Engineer: The target is a BRCT domain-containing protein from a Rhodospirillaceae bacterium, possibly just one domain of it. The site spans an acidic helix and nearby strands and loops. The binder is a nanobody, numbered sequentially along its chain rather than by an antibody scheme.

Target: MAGKTLVFTGTLTAMGRAEAKMQAERYGARVSNTISKKTDYLIAGEAAGSKATKAQQLGITILSEEEWISLLDDYSS

Starting nanobody: QVQLVESGGGLVQAEGSLRLSCLVSGDTSDILFMGWYRQAPGKQREFVARISRRGRTRYADSVRGRFTISKDNSKKTLYLQMGSLQPEDTAVYYCRLASTRDYWGQGTQVTVSS

Predicted complex (target, then binder):
């Protein structure tokens, strides 16, 4: 995910927001607090609200927390 | 621009088998993963199977051991081998390609009769 911009939204249940940010940055991603046309992936936890709606409208890939964790596992090996 | 076209659905008797195909056209250089999802009438779309760029597979518990996801990069095709089919597997099956944009196919109907 090098050079990609990620946004986290909603409540993550498998890891905290700080840990999620650290893992994304470990693999070269930038984490933003706002969703925009520059956003490559949105990671949506529970109760993901308006950011998930905006990502859908912009055509931005939305990953569940489980899909995010699977992606990290793929990179770690 | 990526386009996904599913095929291989149909009517099959319980304990039968089907193979779904998803033909991918366009640029696939930034794939995160590909997968199959399904939606039964009146229910939310649910995860079925996922294959990562490196070939790691993941399955929903309800299909583990019965379904196999695979891909053929030379044919740009994603497959779902469905065995030991049950009426509960009846749904529209959707192919997904997750990259920096989220792509979905039109869906193919699978109906399993008892």

Analyst: All structures and binding changes here are computed predictions, not measurements. At the start, the nanobody's CDR1 rests Leu32 and Phe33 against target Leu63. CDR2 presents arginines to the acidic helix, and CDR3 hydrogen-bonds along target Thr61 and Ile62. Each design is compared with the incumbent, the best nanobody so far.

Engineer: Should Arg54Tyr, in CDR2, go into the affinity-maturation round?

Analyst: Optional; predicted binding seems unaffected, and the incumbent stays. Arginine lies against target Asp74 and hydrogen-bonds to its backbone. Tyrosine keeps the packing without the bond, which suggests that bond contributes little.

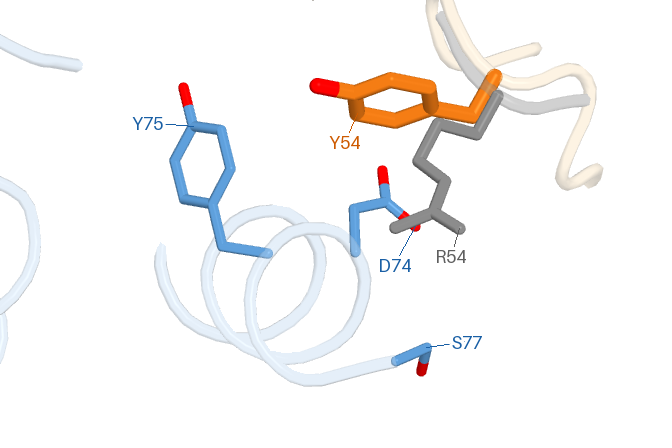
Arg54Tyr, with the old side chain gray, the new one orange, and target Asp74, Tyr75 and Ser77 blue. Each close-up shows one of several predicted models, with close polar atoms joined by dashes; the discussion ignores those that don't recur across predictions.

Engineer: Tell me what Leu32Phe does to affinity for the target.

Analyst: It lowers predicted affinity, so it is dropped. Leucine fits against a hydrophobic patch of target Tyr41, Leu63 and Leu71. The phenylalanine design cannot be placed reliably, perhaps because the ring is too bulky there.

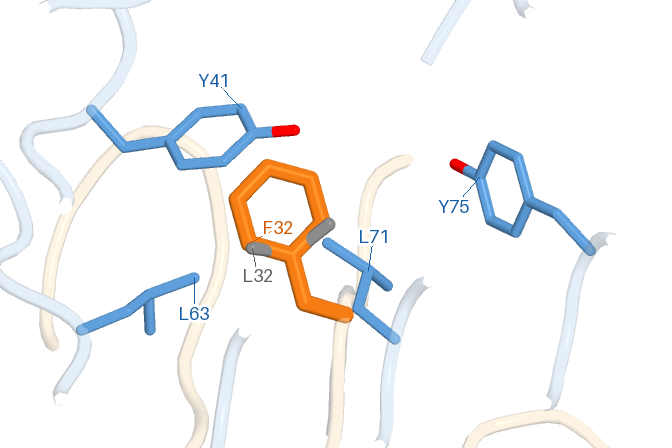
Leu32Phe beside target Tyr41, Leu63, Leu71 and Tyr75.

Engineer: Say what Arg56Lys, in CDR2, does to the interaction.

Analyst: Nothing notable; the modelled interaction holds, and the incumbent stays. Both residues hydrogen-bond to the backbone of target Asp73. Lysine, still positive, trades packing against target Asp74 for a salt bridge with Asp73, apparently an even exchange.

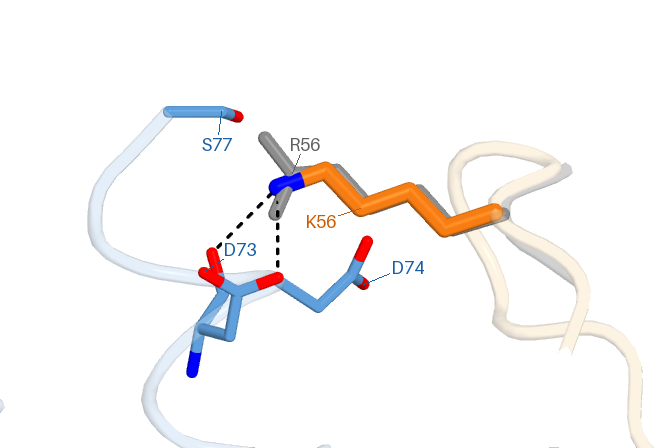
Arg56Lys near target Asp73, Asp74 and Ser77.

Engineer: Does Arg54Ile belong in the maturation round?

Analyst: Optional; computed binding is about the same, so it is not adopted. Like tyrosine, isoleucine leans on target Asp74 without the hydrogen bond. Binder position 54 seems not to need a charge.

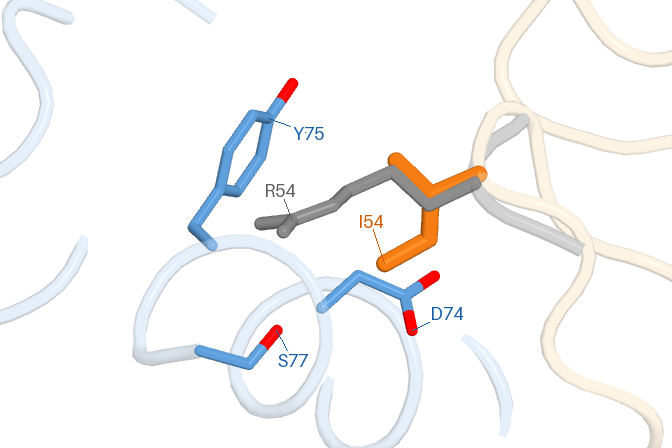
Arg54Ile with target Asp74, Tyr75 and Ser77.

Engineer: What does Ser52Pro, in CDR2, do to affinity?

Analyst: It raises predicted affinity greatly, and this design becomes the incumbent. Serine packs against target Asp74 and hydrogen-bonds to it, whereas proline only grazes it. Binder Arg54 also loses its hold on Asp74, but binder Arg58 now forms a salt bridge with that aspartate and meets target Ser70. In CDR3, Thr100 gains a backbone-to-backbone hydrogen bond with target Thr61. Proline restricts the backbone, so it may favor a loop shape that fits better.

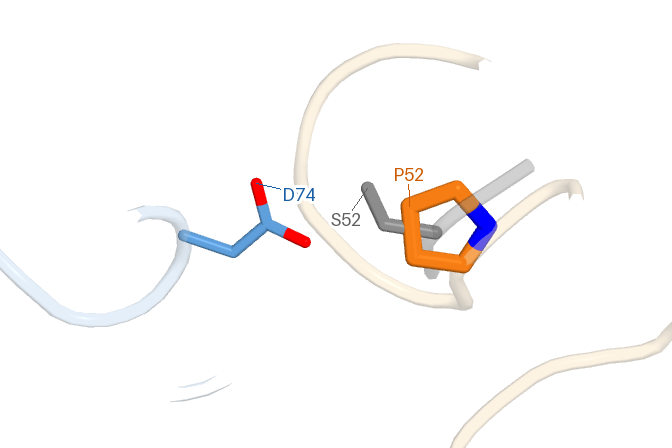
Ser52Pro beside target Asp74.

Engineer: Say what Asp102Gln, in CDR3, does to the interaction.

Analyst: It loosens the predicted interaction and is left out. Both residues pack against target Thr61 and make hydrogen bonds with target Gly59, Thr61 and Ile62. The contacts therefore don't explain the decline, though losing the negative charge may matter.

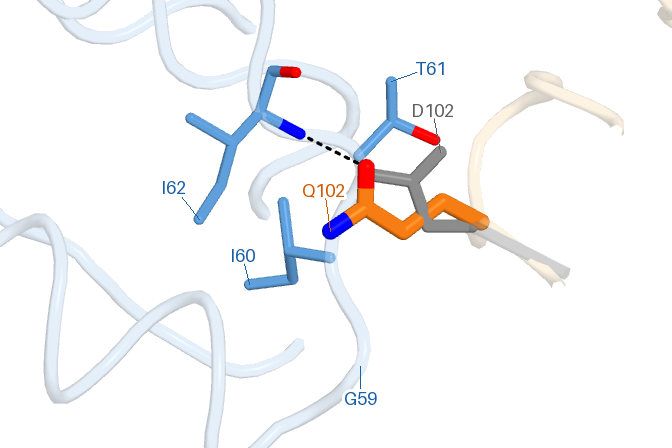
Asp102Gln alongside target Gly59, Ile60, Thr61 and Ile62.

Engineer: Should Arg101Tyr and Asp102Ser go into the round together?

Analyst: No; they are predicted to undermine binding badly. Tyrosine keeps arginine's contacts with target Gly59 and Thr61, but serine loses aspartate's hydrogen bonds to the backbone of target Gly59 and Ile62. Binder Thr100 also leaves target Asp40, while binder Pro52 settles against target Asp74. Poorer CDR3 anchoring is plausible, but neither edit can be blamed alone.

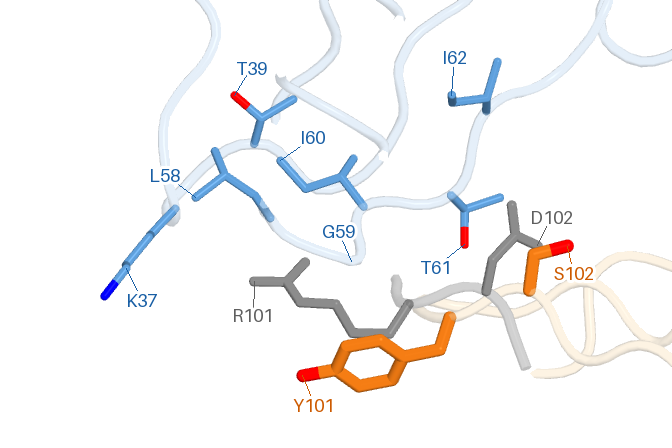
Arg101Tyr and Asp102Ser with target Lys37, Thr39 and Leu58 through Ile62.

Engineer: Tell me what Phe33Asn with Gly55Arg does to affinity.

Analyst: The pair lowers predicted affinity sharply and is discarded. Phenylalanine covers target Leu63 and Glu67, while asparagine offers only a hydrogen bond to Glu67. In CDR2, glycine skims target Asp74, and its replacement packs against target Asp73. Binder Arg50 and Arg58 gain salt bridges but lose contacts with target Ser70, and framework Tyr37 loses its bond to target Glu67. The new polar contacts may not make up for the ring, though the two edits' effects can't be separated.

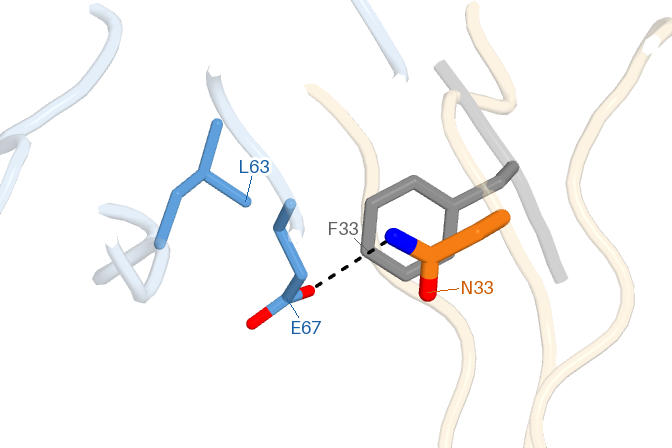
Phe33Asn beside target Leu63 and Glu67.

Engineer: What do Arg54Tyr and Arg56Lys together do to the interaction?

Analyst: They tighten the modelled interaction, and both join Pro52 in the incumbent. The arginines only brush the target around Asp74, as do their replacements, so the contacts offer no clear reason. Each edit alone is neutral in the starting design, so the gain may depend on their pairing, on Pro52, or on both.

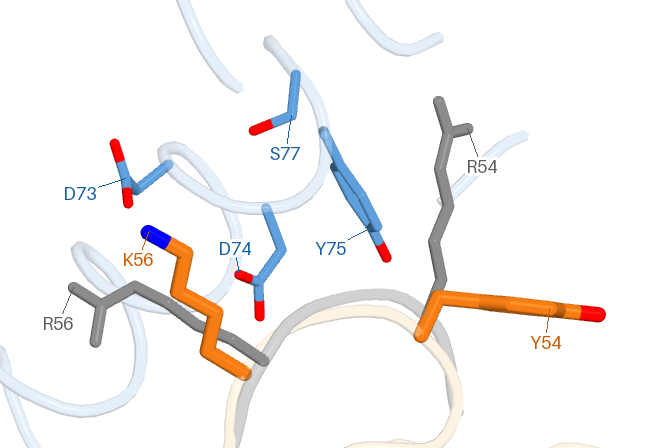
Arg54Tyr and Arg56Lys near target Asp73, Asp74, Tyr75 and Ser77.

Engineer: Should Asp102Asn go into the round?

Analyst: No; predicted binding falls steeply. Asparagine keeps the contacts with target Thr61 but loses the hydrogen bonds to target Gly59 and Ile62, although binder Thr100 gains one to Thr61. Asparagine is nearly aspartate's shape, and glutamine also falls short, which points to the charge.

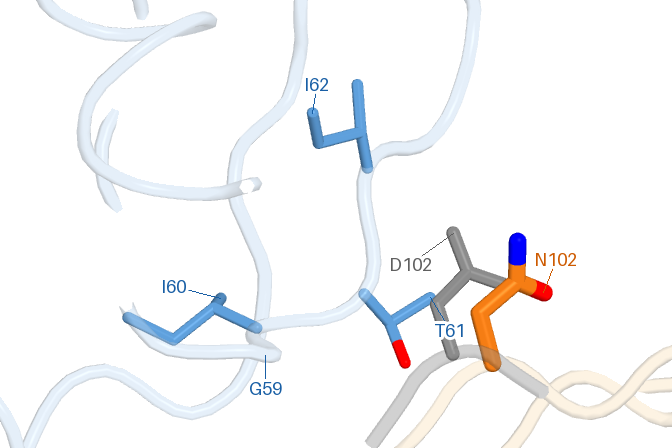
Asp102Asn alongside target Gly59 through Ile62.

Engineer: Tell me what Arg50Gly with Tyr54Gly does to affinity.

Analyst: Expected affinity drops a long way, and the incumbent stays. Binder Arg50 forms a salt bridge with target Glu66, lies against Glu67 and hydrogen-bonds to Ser70, while binder Tyr54 hardly reaches the target. With both glycines, no dependable binding arrangement emerges. Lost arginine contacts or a floppier CDR2 could be responsible.

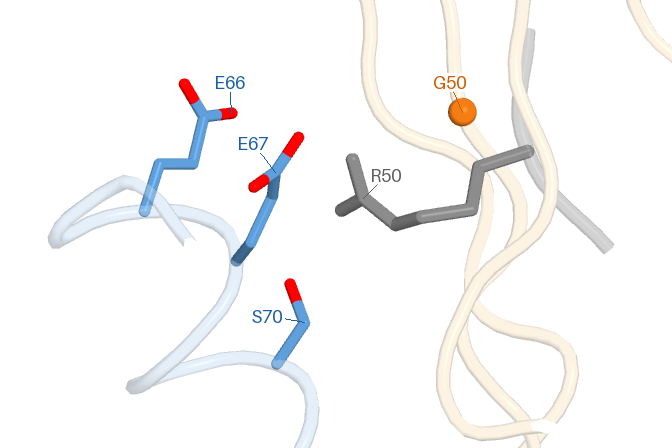
Arg50Gly facing target Glu66, Glu67 and Ser70.

Engineer: Say what Arg50His with Ala98His does to the interaction.

Analyst: It loosens the predicted interaction severely, and neither edit is kept. The design gives up the same arginine and enlarges a CDR3 alanine that only grazes target Thr61. Its position on the target is too uncertain to read new contacts or divide the blame.

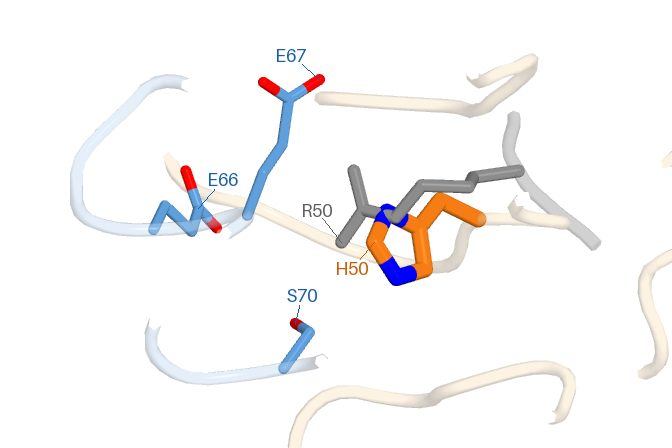
Arg50His with target Glu66, Glu67 and Ser70.

Engineer: Should Arg53Thr, in CDR2, go into the round?

Analyst: Yes; it seems to boost predicted binding, and this design becomes the incumbent. Neither residue makes a consistent target contact. Over in CDR3, however, Arg101 gains hydrogen bonds to the backbone of target Lys37 and Thr39. The benefit looks indirect, perhaps through a shift in how the nanobody sits.

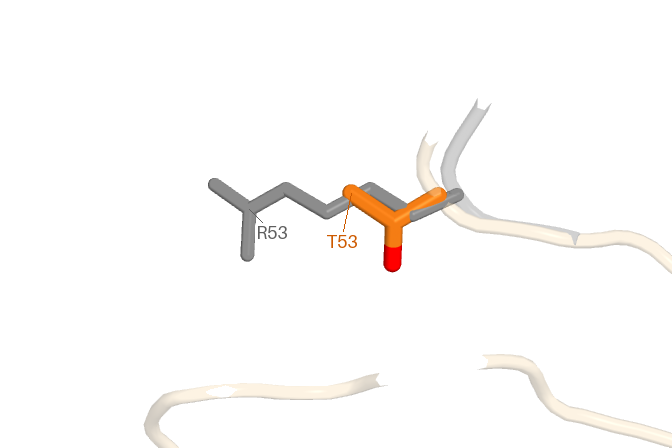
Arg53Thr, with no target residue close enough to draw.

Engineer: What does Arg50His alone do to affinity?

Analyst: It lowers computed affinity greatly and is rejected. Histidine loses arginine's contacts with target Glu66 and Glu67 and scarcely reaches Ser70. Binder Arg101 also loses its bond to target Thr39. Shorter and mostly neutral, histidine probably lacks the reach and charge this acidic helix favors.

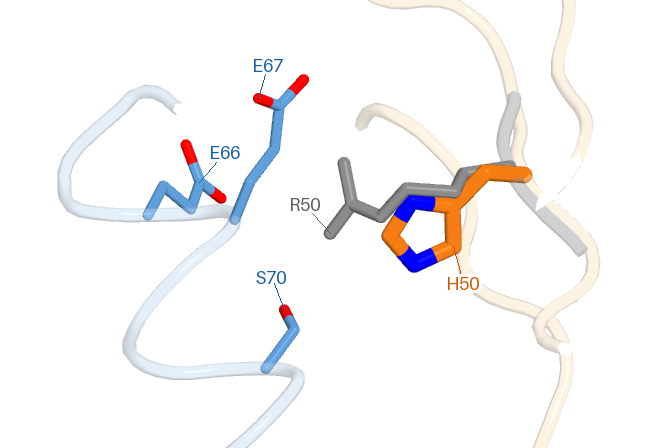
Arg50His beside target Glu66, Glu67 and Ser70.

Engineer: Say what Phe33Lys does to the interaction.

Analyst: It loosens the modelled interaction drastically, so phenylalanine stays. The ring packs against target Leu63 and Glu67, while the lysine design has no trustworthy placement. A positive charge might seem suited to that glutamate, but this result and the asparagine-containing design both suggest that the broad nonpolar surface matters more.

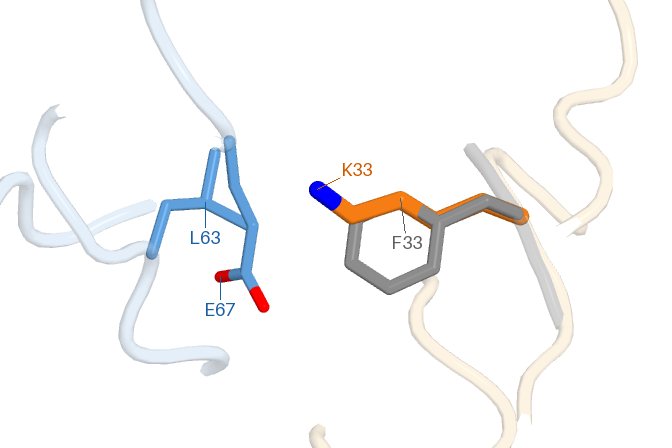
Phe33Lys laid onto the earlier design's pose, with target Leu63 and Glu67.

Engineer: Should Tyr54Phe go into the round?

Analyst: Optional; predicted binding seems unaffected, and the incumbent keeps tyrosine. Both rings rest against target Asp74 and Tyr75, so the hydroxyl appears dispensable.

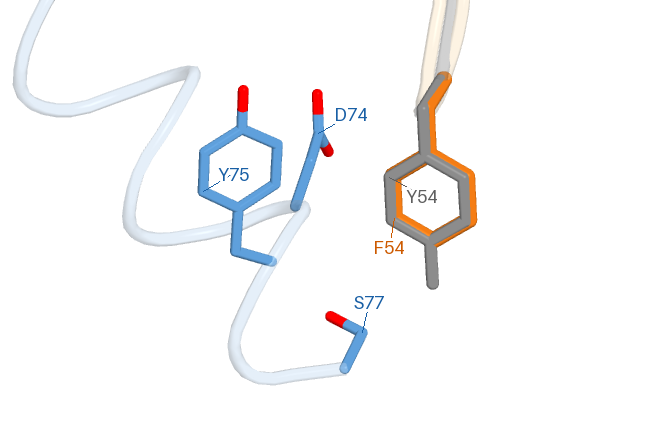
Tyr54Phe near target Asp74, Tyr75 and Ser77.

Engineer: Which design is best overall?

Analyst: The one carrying Ser52Pro, Arg53Thr, Arg54Tyr and Arg56Lys. Its predicted binding is far better than the starting nanobody's, and its interface is modelled with confidence.

Final nanobody: QVQLVESGGGLVQAEGSLRLSCLVSGDTSDILFMGWYRQAPGKQREFVARIPTYGKTRYADSVRGRFTISKDNSKKTLYLQMGSLQPEDTAVYYCRLASTRDYWGQGTQVTVSS

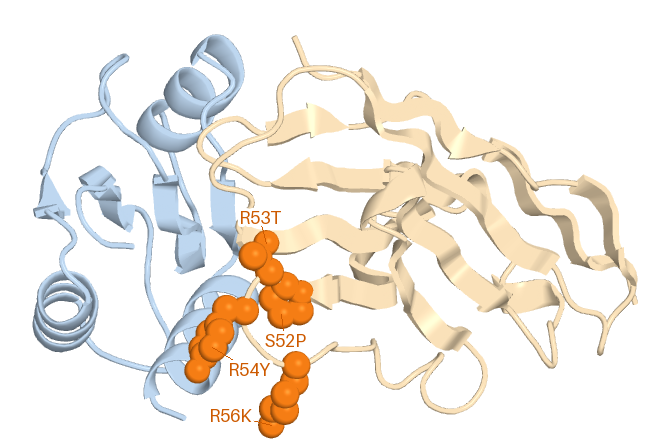
The whole final complex, with the target pale blue, the binder pale orange and the side chains that differ from the start as orange spheres.

Engineer: What does this target want from a binder?

Analyst: The predictions favor long, positive side chains facing the acidic helix. Binder Arg50, at target Glu66, Glu67 and Ser70, is the clearest case. Binder Arg58 and Arg96 pair with target Asp74 and Glu67 respectively, though no edit tests them. Next to them, the patch around target Leu63 favors nonpolar packing from binder Leu32 and Phe33. CDR3 residues 99 to 102 anchor to target Thr61 through backbone hydrogen bonds, with aspartate preferred at 102.

The room for improvement appears in CDR2, with proline at 52, threonine at 53, and an aromatic ring at 54 alongside lysine at 56. Positive charge is thus not needed everywhere, since the best design sheds arginines at the fringe while keeping those that form salt bridges. The predictions argue against shortening binder Arg50, enlarging Leu32 to phenylalanine, making Phe33 polar or charged, and neutralizing Asp102.